Scientist: The surface this binder covers is mostly two helices of a pyridoxal-phosphate dependent enzyme from Actinomycetes, both rich in charged side chains. The binder is an 85-residue helical minibinder.

Target: MDRPARHGRGRLDGRPVGHRVAHSPGRGTRALVPMTAPDRFPLTITPTPLRRAPGLEDHLGSGPIWVKRDDLIGFAVAGNKARPLEYLIGDALAHGADVLVATGSPTSNFCPAAALAARRAGLYCELIHSGAPPADPPVTMRMSEAAGAQLRFDPTVSRADLDEVVHRRVVELRKRGRRPYSVPRGGATAIGGVGFAVAAQELATQCAELDIEAGTIVIPTGSGGTQAGLLAGRAGSNLPLQVVGASVSRPVEEIRARVHHLAGQCARLLGTLEPSADDVEVRDAVGAGFGVASVADRESAHLALTAVGLLLDDTYGAKAMTVLRALTRESDGPFIFWCTGGLPSALHALEGPA

Starting binder: MTEDQRIARSIMFEMITGLPDDVQERFVEMAEESGDPRELLDRFNRLMDRVAAAIAPKDPEAAARLRERKDFVSAEVRAILRRDE

Computed backbone of the complex, before any changes:
Amino acid sequence: MDRPARHGRGRLDGRPVGHRVAHSPGRGTRALVPMTAPDRFPLTITPTPLRRAPGLEDHLGSGPIWVKRDDLIGFAVAGNKARPLEYLIGDALAHGADVLVATGSPTSNFCPAAALAARRAGLYCELIHSGAPPADPPVTMRMSEAAGAQLRFDPTVSRADLDEVVHRRVVELRKRGRRPYSVPRGGATAIGGVGFAVAAQELATQCAELDIEAGTIVIPTGSGGTQAGLLAGRAGSNLPLQVVGASVSRPVEEIRARVHHLAGQCARLLGTLEPSADDVEVRDAVGAGFGVASVADRESAHLALTAVGLLLDDTYGAKAMTVLRALTRESDGPFIFWCTGGLPSALHALEGPA
Amino acid sequence: MTEDQRIARSIMFEMITGLPDDVQERFVEMAEESGDPRELLDRFNRLMDRVAAAIAPKDPEAAARLRERKDFVSAEVRAILRRDE
Repeated sequence: MDRPARHGRGRLDGRPVGHRVAHSPGRGTRALVPMTAPDRFPLTITPTPLRRAPGLEDHLGSGPIWVKRDDLIGFAVAGNKARPLEYLIGDALAHGADVLVATGSPTSNFCPAAALAARRAGLYCELIHSGAPPADPPVTMRMSEAAGAQLRFDPTVSRADLDEVVHRRVVELRKRGRRPYSVPRGGATAIGGVGFAVAAQELATQCAELDIEAGTIVIPTGSGGTQAGLLAGRAGSNLPLQVVGASVSRPVEEIRARVHHLAGQCARLLGTLEPSADDVEVRDAVGAGFGVASVADRESAHLALTAVGLLLDDTYGAKAMTVLRALTRESDGPFIFWCTGGLPSALHALEGPA
Repeated sequence: MTEDQRIARSIMFEMITGLPDDVQERFVEMAEESGDPRELLDRFNRLMDRVAAAIAPKDPEAAARLRERKDFVSAEVRAILRRDE
């Protein structure tokens, strides 16, 4: 498709909320880290509910447990992935992108959310998937196809190669005259973190309304983007809660450092106080391995389903619930369990082995 | 390549997202040329230092932020490559 030339004055300077800094012609596209947050591209129905979970409290003999229902985000089955996408899409549009390039495995929950977000924004979407095309496409891949995304596979590419393959594709697209916007796996950037900083403000309002004056939030932490954004947003709000990340894939010391670094970058975008290293609390939750549920994780998923009616995936949600269970034996709360979504994976796990 | 070597490369590619197009293209070329991940890391660091130096006259705070990111990424990559050994 022939891309129209700049429309008269092309409004790259629409000064979105958080997109500040002098509109300097000498900076070009400013391919550097943005100095202010981009405008939001609305995808979500927020605030998401914050509800008591008395069945869980009773089973665990715990003080108050609340559930933040980001699984009910209102954009497909994206769960909390919709929050970073609002700002990643906003940034893509502010830079005049015409194609979004995202990546993950065919079972990724992020990829179909990115594809649907791109479609809603009028962007083409390319998804780079590791491995060979599955003989029996998972529902996540079928959603990506329904969104009109172009799926690209390379059987020689492992999950670890994906960011490099994305950059090779981005260079190729630019040579063909396109304007790609690439997103790392899971959208875990300072820009994506703005979505969770807004979520921290949202939660602070809910806590004030419910007289929750102290306590602990439990989240799953993979790449660190969720935790980093929450910490950056906590610094700029009256959120009275500790954030404990359940590390699902990385050693605690590695992910603590990554979360701290990313939170500082996100805080700079927001103009908030940078969180200290002491603000970053992480618990080991790897268990049987990333993507592999231990016995404890399966028990946690079962408990969430039967005591609350929550569908937790084996990779993220179940491991975070395992950490919550341990924390309830160490203190009386209150606790907030952040239910992040993962519905396709959660349903697949109930069907039996893949 | 080992899995840790792939992860190390991935972290460097994550960082260059959002940098100027010519910087991204240059790093893709370096990655295609390099079989030694420690050599690639050295070239990455030098590229980031050149970019920061080019920025510094007009925006010294952005240059400082880029160097901070580079230092963090370099430490992360070295730790991962040490695991592989």

Colleague: Any residue numbered above 85 is therefore the target's, and lower numbers are the binder's unless I say otherwise. Every structure and binding effect here is computed, not measured.

Scientist: Before I put E3->M, Q24->E and E76->R on the order sheet, do they hurt predicted binding?

Colleague: Yes, severely. In the starting design, E3 grazes S158 and A160, Q24 hydrogen-bonds to R174, and E76 forms a salt bridge with R258. The variant has no reliable pose, so I can't assign blame.

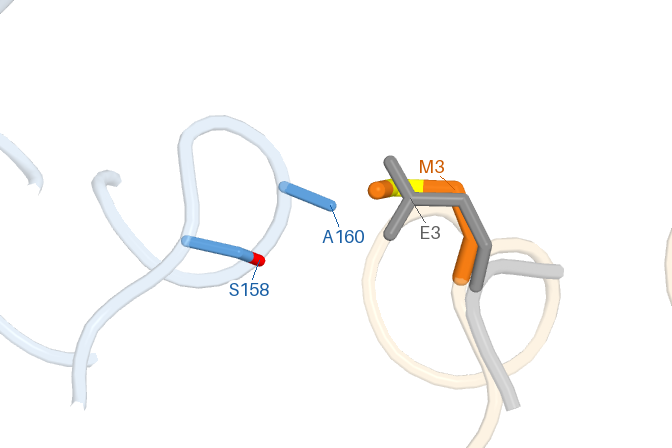
E3->M overlaid on the earlier pose near S158 and A160, with the old side chain gray, the new one orange and target residues blue. Each close-up shows one of several predicted models, with close polar atoms joined by dashes; some don't hold up in repeat predictions, and the text doesn't count them.

Scientist: Does E68->N outperform the best design so far?

Colleague: No, it is predicted to underperform. E68, in helix 4, pairs with R268, whereas neutral asparagine only brushes H261. The binder shifts, and L19 and I55 lose contact with target L32. The acid probably helps anchor this end.

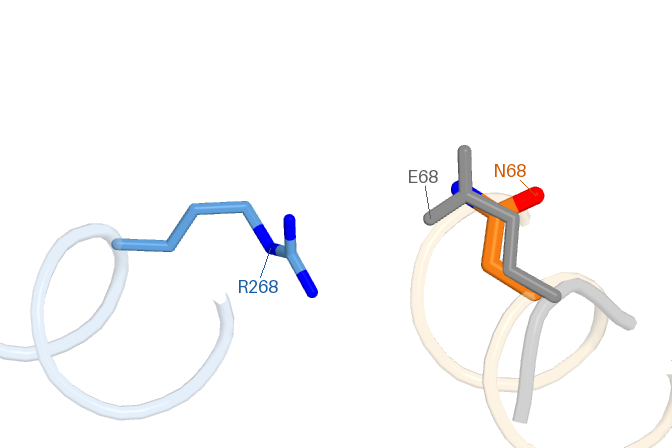
E68->N with target R268.

Scientist: Does D59->Y hurt or help?

Colleague: Neither, in the prediction, so it isn't kept. This loop residue trades a glancing contact with target M35 for packing against target T29, which apparently adds little.

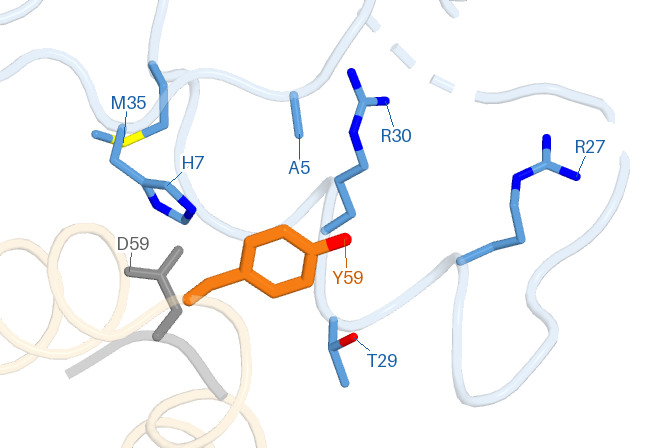
D59->Y with target residues including T29 and M35.

Scientist: What happens to predicted affinity with E14->Q, Q24->N and E25->N?

Colleague: It falls. Q14 hydrogen-bonds to D163 and R258, removing a like-charge pairing with the first but giving up a salt bridge to the second. The shorter N24 barely reaches R174, while N25 hydrogen-bonds to R174 in place of packing on V171. The new bonds don't seem to repay the losses.

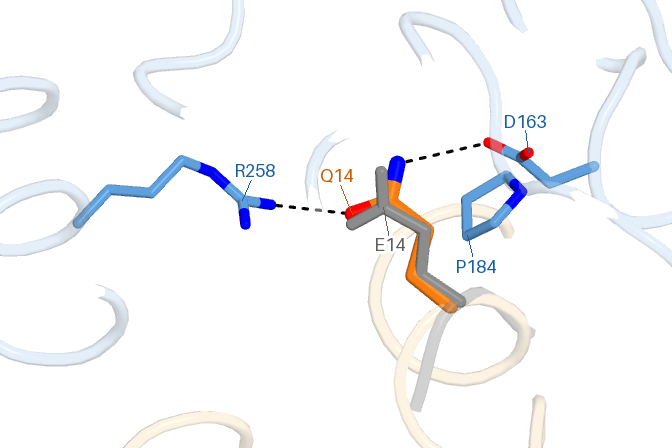
E14->Q with target D163, P184 and R258.

Scientist: What is the impact of E76->I on binding strength?

Colleague: It decreases in the model. Isoleucine can't replace the salt bridge to R258 and finds no lasting contact. The pose moves, and L19 leaves target L32. This single swap suggests that the charge pair matters.

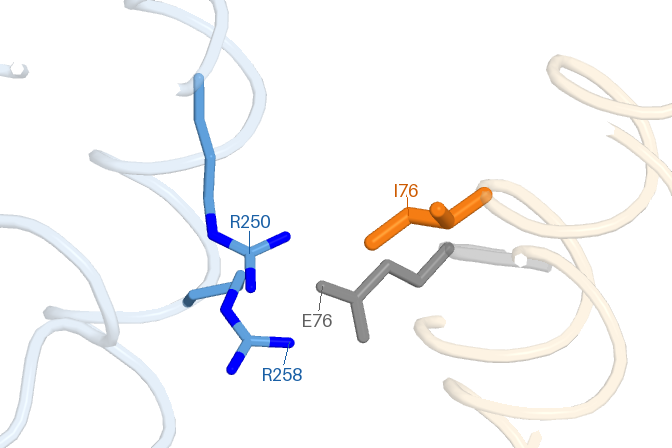
E76->I with target R250 and R258.

Scientist: Would ordering I7->K, Q24->N and R83->S cost me any binding?

Colleague: Yes, the predicted loss is large. K7 just skims A160, as isoleucine does. N24 hydrogen-bonds to H167 instead of R174, and serine is too short and uncharged to keep R83's salt bridge with E254. Any of these could contribute.

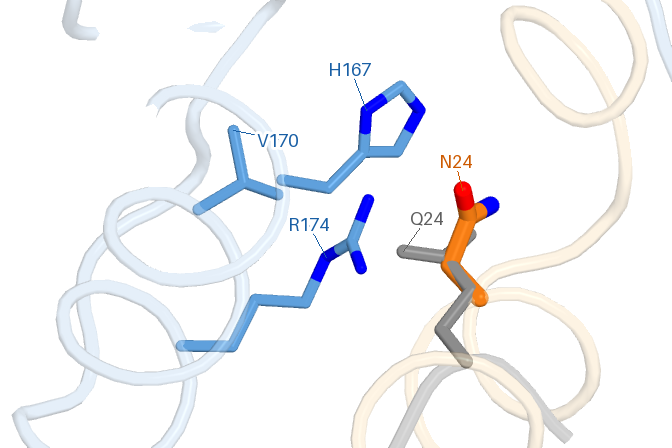
Q24->N with target H167, V170 and R174.

Scientist: Is it fair to say I16->F beats the best design so far?

Colleague: No, its predicted binding is weaker. I16 nestles against H167, but phenylalanine hardly meets it, and neighboring T17 loses its hydrogen bond to that histidine. The larger ring probably fits poorly here.

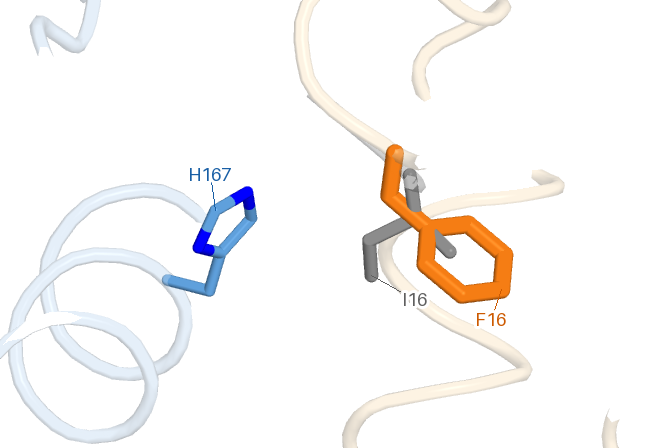
I16->F with target H167.

Scientist: Say whether I7->E hurts or helps.

Colleague: It helps predicted binding and is carried forward. Isoleucine in helix 1 only grazes A160, while glutamate forms a salt bridge with R185 in a target loop. An underused position gains a charged partner, which likely explains the improvement.

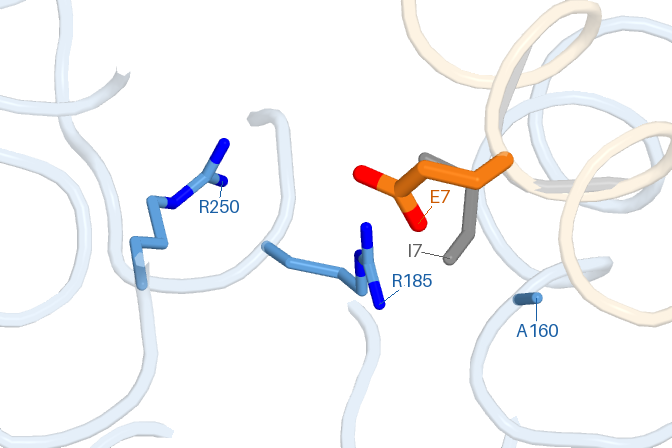
I7->E with target A160, R185 and R250.

Scientist: Describe the change in predicted affinity from I11->V, G18->D and R65->E.

Colleague: It rises, and all three stay. V11 and D18 make no steady target contact. R65 lies against R268, positive beside positive, whereas E65 keeps the packing and adds a salt bridge. That is a plausible cause, though not an isolated one. The pose also shifts, and E7 loses its bridge to R185.

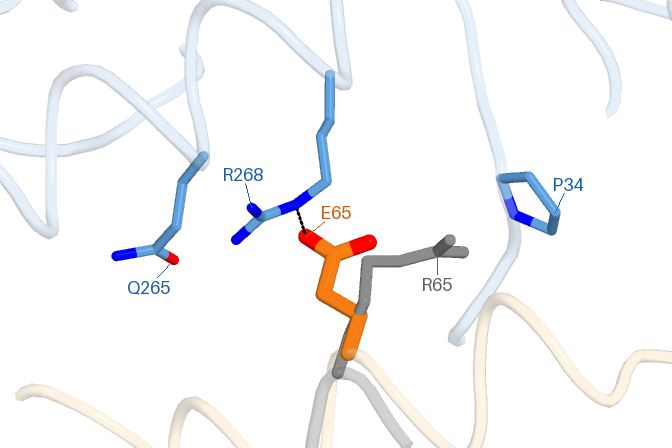
R65->E with target P34, Q265 and R268.

Scientist: How do T17->I, L19->F and D21->S affect binding strength?

Colleague: It drops sharply in the prediction. I17 packs against H167 and S182 through P184, and F19 reaches target L32. But T17's hydrogen bond to H167 and D21's salt bridge to R174 vanish, and the binder moves. Extra packing apparently can't compensate.

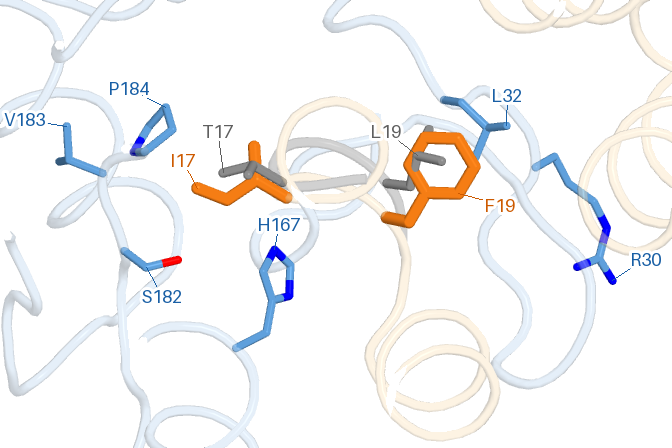
T17->I and L19->F with target residues including L32, H167 and P184.

Scientist: Before I order F13->L, E61->L and R69->Q, do they harm binding?

Colleague: Yes, predicted binding suffers badly. The swaps remove F13's ring from D163, E164 and H167, E61's salt bridge with target R15, and the arginine lying on H261 and Q265. No dependable pose emerges to show which matters most.

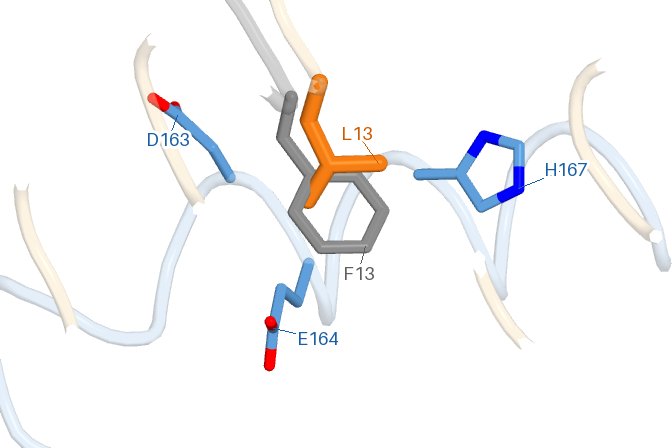
F13->L with target D163, E164 and H167.

Scientist: Does the variant with R6->E, E7->L and L19->Q outperform the best design so far?

Colleague: No, it is predicted to do far worse, and its placement is uncertain. R6 normally packs on A160 and pairs with D161, so an acid there may be repelled. E7 sits near the like-charged E254 and L19 has no steady contact, but I can't clear either swap.

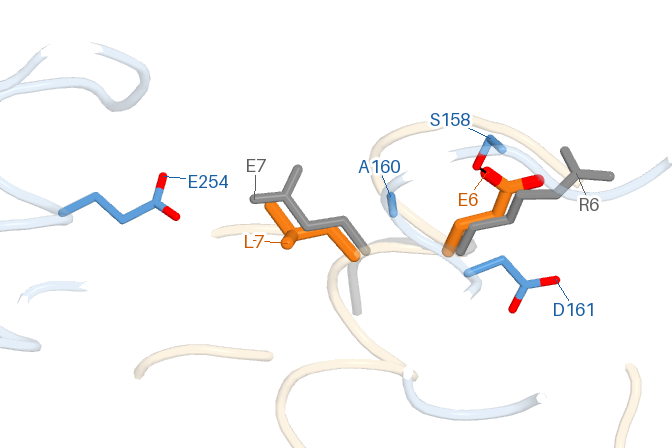
R6->E and E7->L with target S158, A160, D161 and E254.

Scientist: Do S34->T, A62->E and E76->R help or hurt?

Colleague: They hurt predicted binding greatly. Positions 34 and 62 stay off the target. R76 rests against E254 but loses the R258 bridge. In the shifted pose E14 gains a bridge to R250, yet Q24 lets go of R174, and E65 and E68 lose contacts with R268. Reversing the charge at 76 is the likeliest culprit.

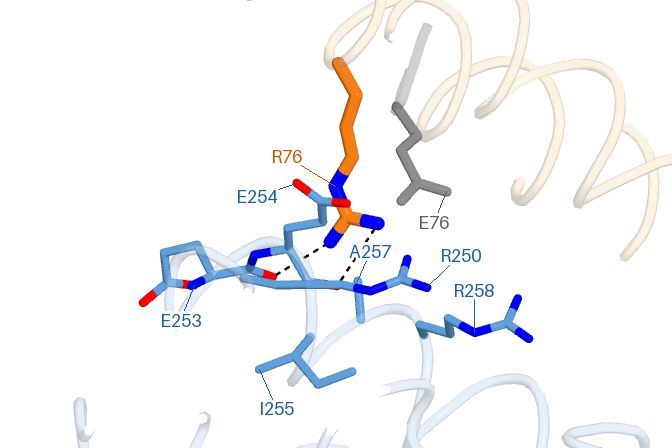
E76->R with target residues including E254 and R258.

Scientist: Where does predicted affinity go with R9->K, F72->K and E76->V?

Colleague: Steeply down. K9 preserves the salt bridge to E164. However, K72 abandons the ring's packing on A257 and H261, and V76 can't pair with R258. The binder moves, also breaking E68's bridge to R268 and R69's hydrogen bond to Q265. Helix 4 seems to lose its grip.

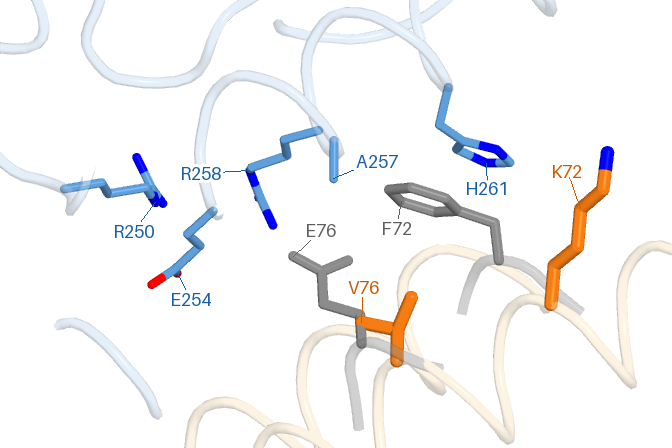
F72->K and E76->V with target residues including A257, R258 and H261.

Scientist: Identify the impact of A75->L, V77->A and A79->M.

Colleague: Modelled binding strength increases, and the trio is adopted. L75 and A77 make no steady target contact, but methionine reaches E253 and E254, which alanine doesn't. The pose adjusts, restoring E7's bridge to R185 while costing R69 its hydrogen bond to Q265. The added reach may help, though the swaps share the credit.

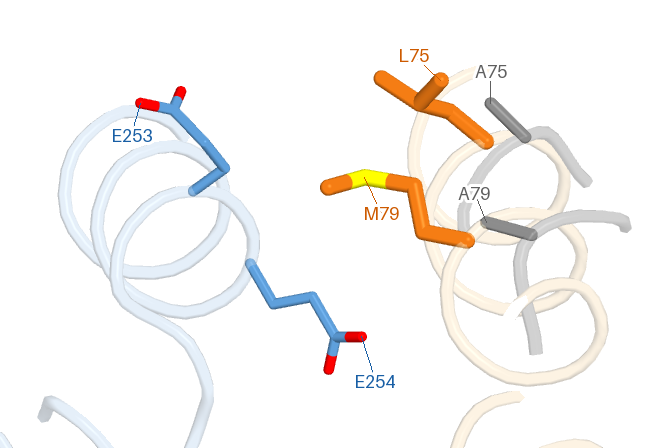
A79->M and A75->L with target E253 and E254.

Scientist: If I order E14->R, E61->G and E76->D, does binding suffer?

Colleague: Yes, according to the prediction. R14 pairs with D163 but gives up the R258 bridge and sits near positive R185 and R258. D76 bridges R250 and R258, though close to negative E254, and the pose shifts. Position 61 is off the target either way. Repulsion may outweigh the new pairs.

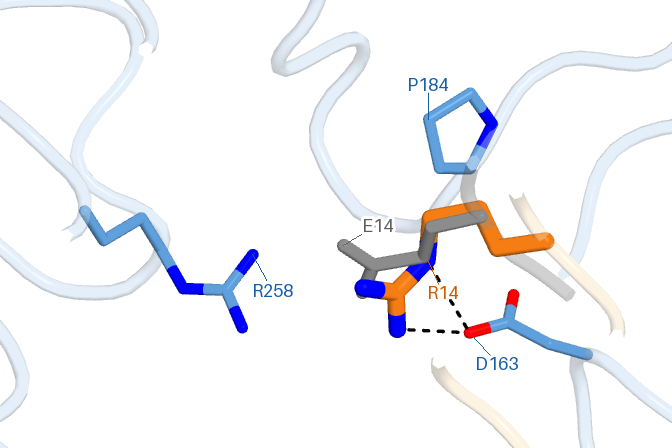
E14->R with target D163, P184 and R258.

Scientist: Does E32->I improve on the best design so far?

Colleague: No, predicted performance is on par, so E32 stays. Although the pose shifts, both side chains only brush R168, so there is probably little to lose.

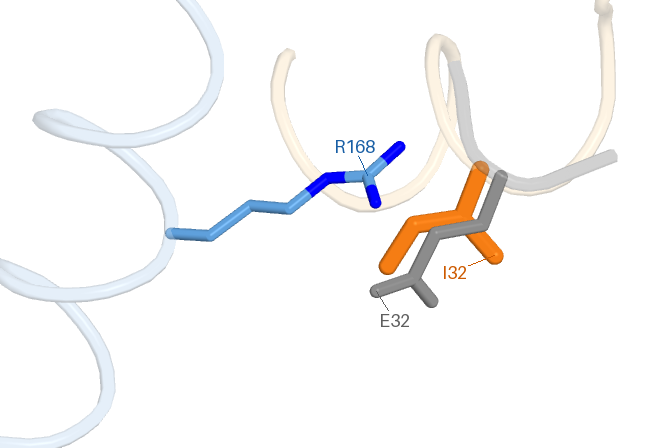
E32->I with target R168.

Scientist: Which design comes out best overall?

Colleague: The one carrying I7->E, I11->V, G18->D, R65->E, A75->L, V77->A and A79->M. It is predicted to bind far better than the start, with a confidently modelled interface.

Final binder: MTEDQREARSVMFEMITDLPDDVQERFVEMAEESGDPRELLDRFNRLMDRVAAAIAPKDPEAAAELRERKDFVSLEARMILRRDE

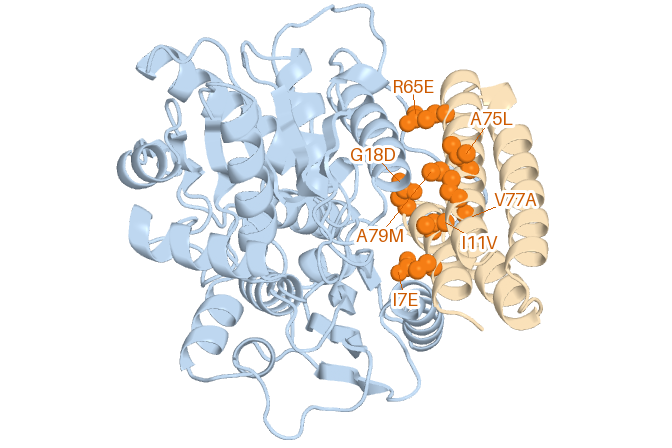
The final complex, with the target pale blue, the binder pale orange and side chains that differ from the start as orange spheres.

Scientist: So what does this target want from a binder?

Colleague: The predictions favor acids facing its arginines: E7 at R185, E65 and E68 at R268, and E14 and E76 at R258, with D21 and Q24 holding R174. Basic R6, R9 and R83 meet D161, E164 and E254. Around H167 they favor F13's ring, a compact I16 and a hydrogen-bonding T17, while R69, F72 and the long M79 pack along the target's other helix.

Single swaps support positions 7, 16, 68 and 76 most directly. The rest relies on contacts and grouped swaps, and positions 32 and 59 look tolerant. Avoid removing the acids at 68 and 76, putting a bulky ring at 16, or trading established polar contacts for extra packing.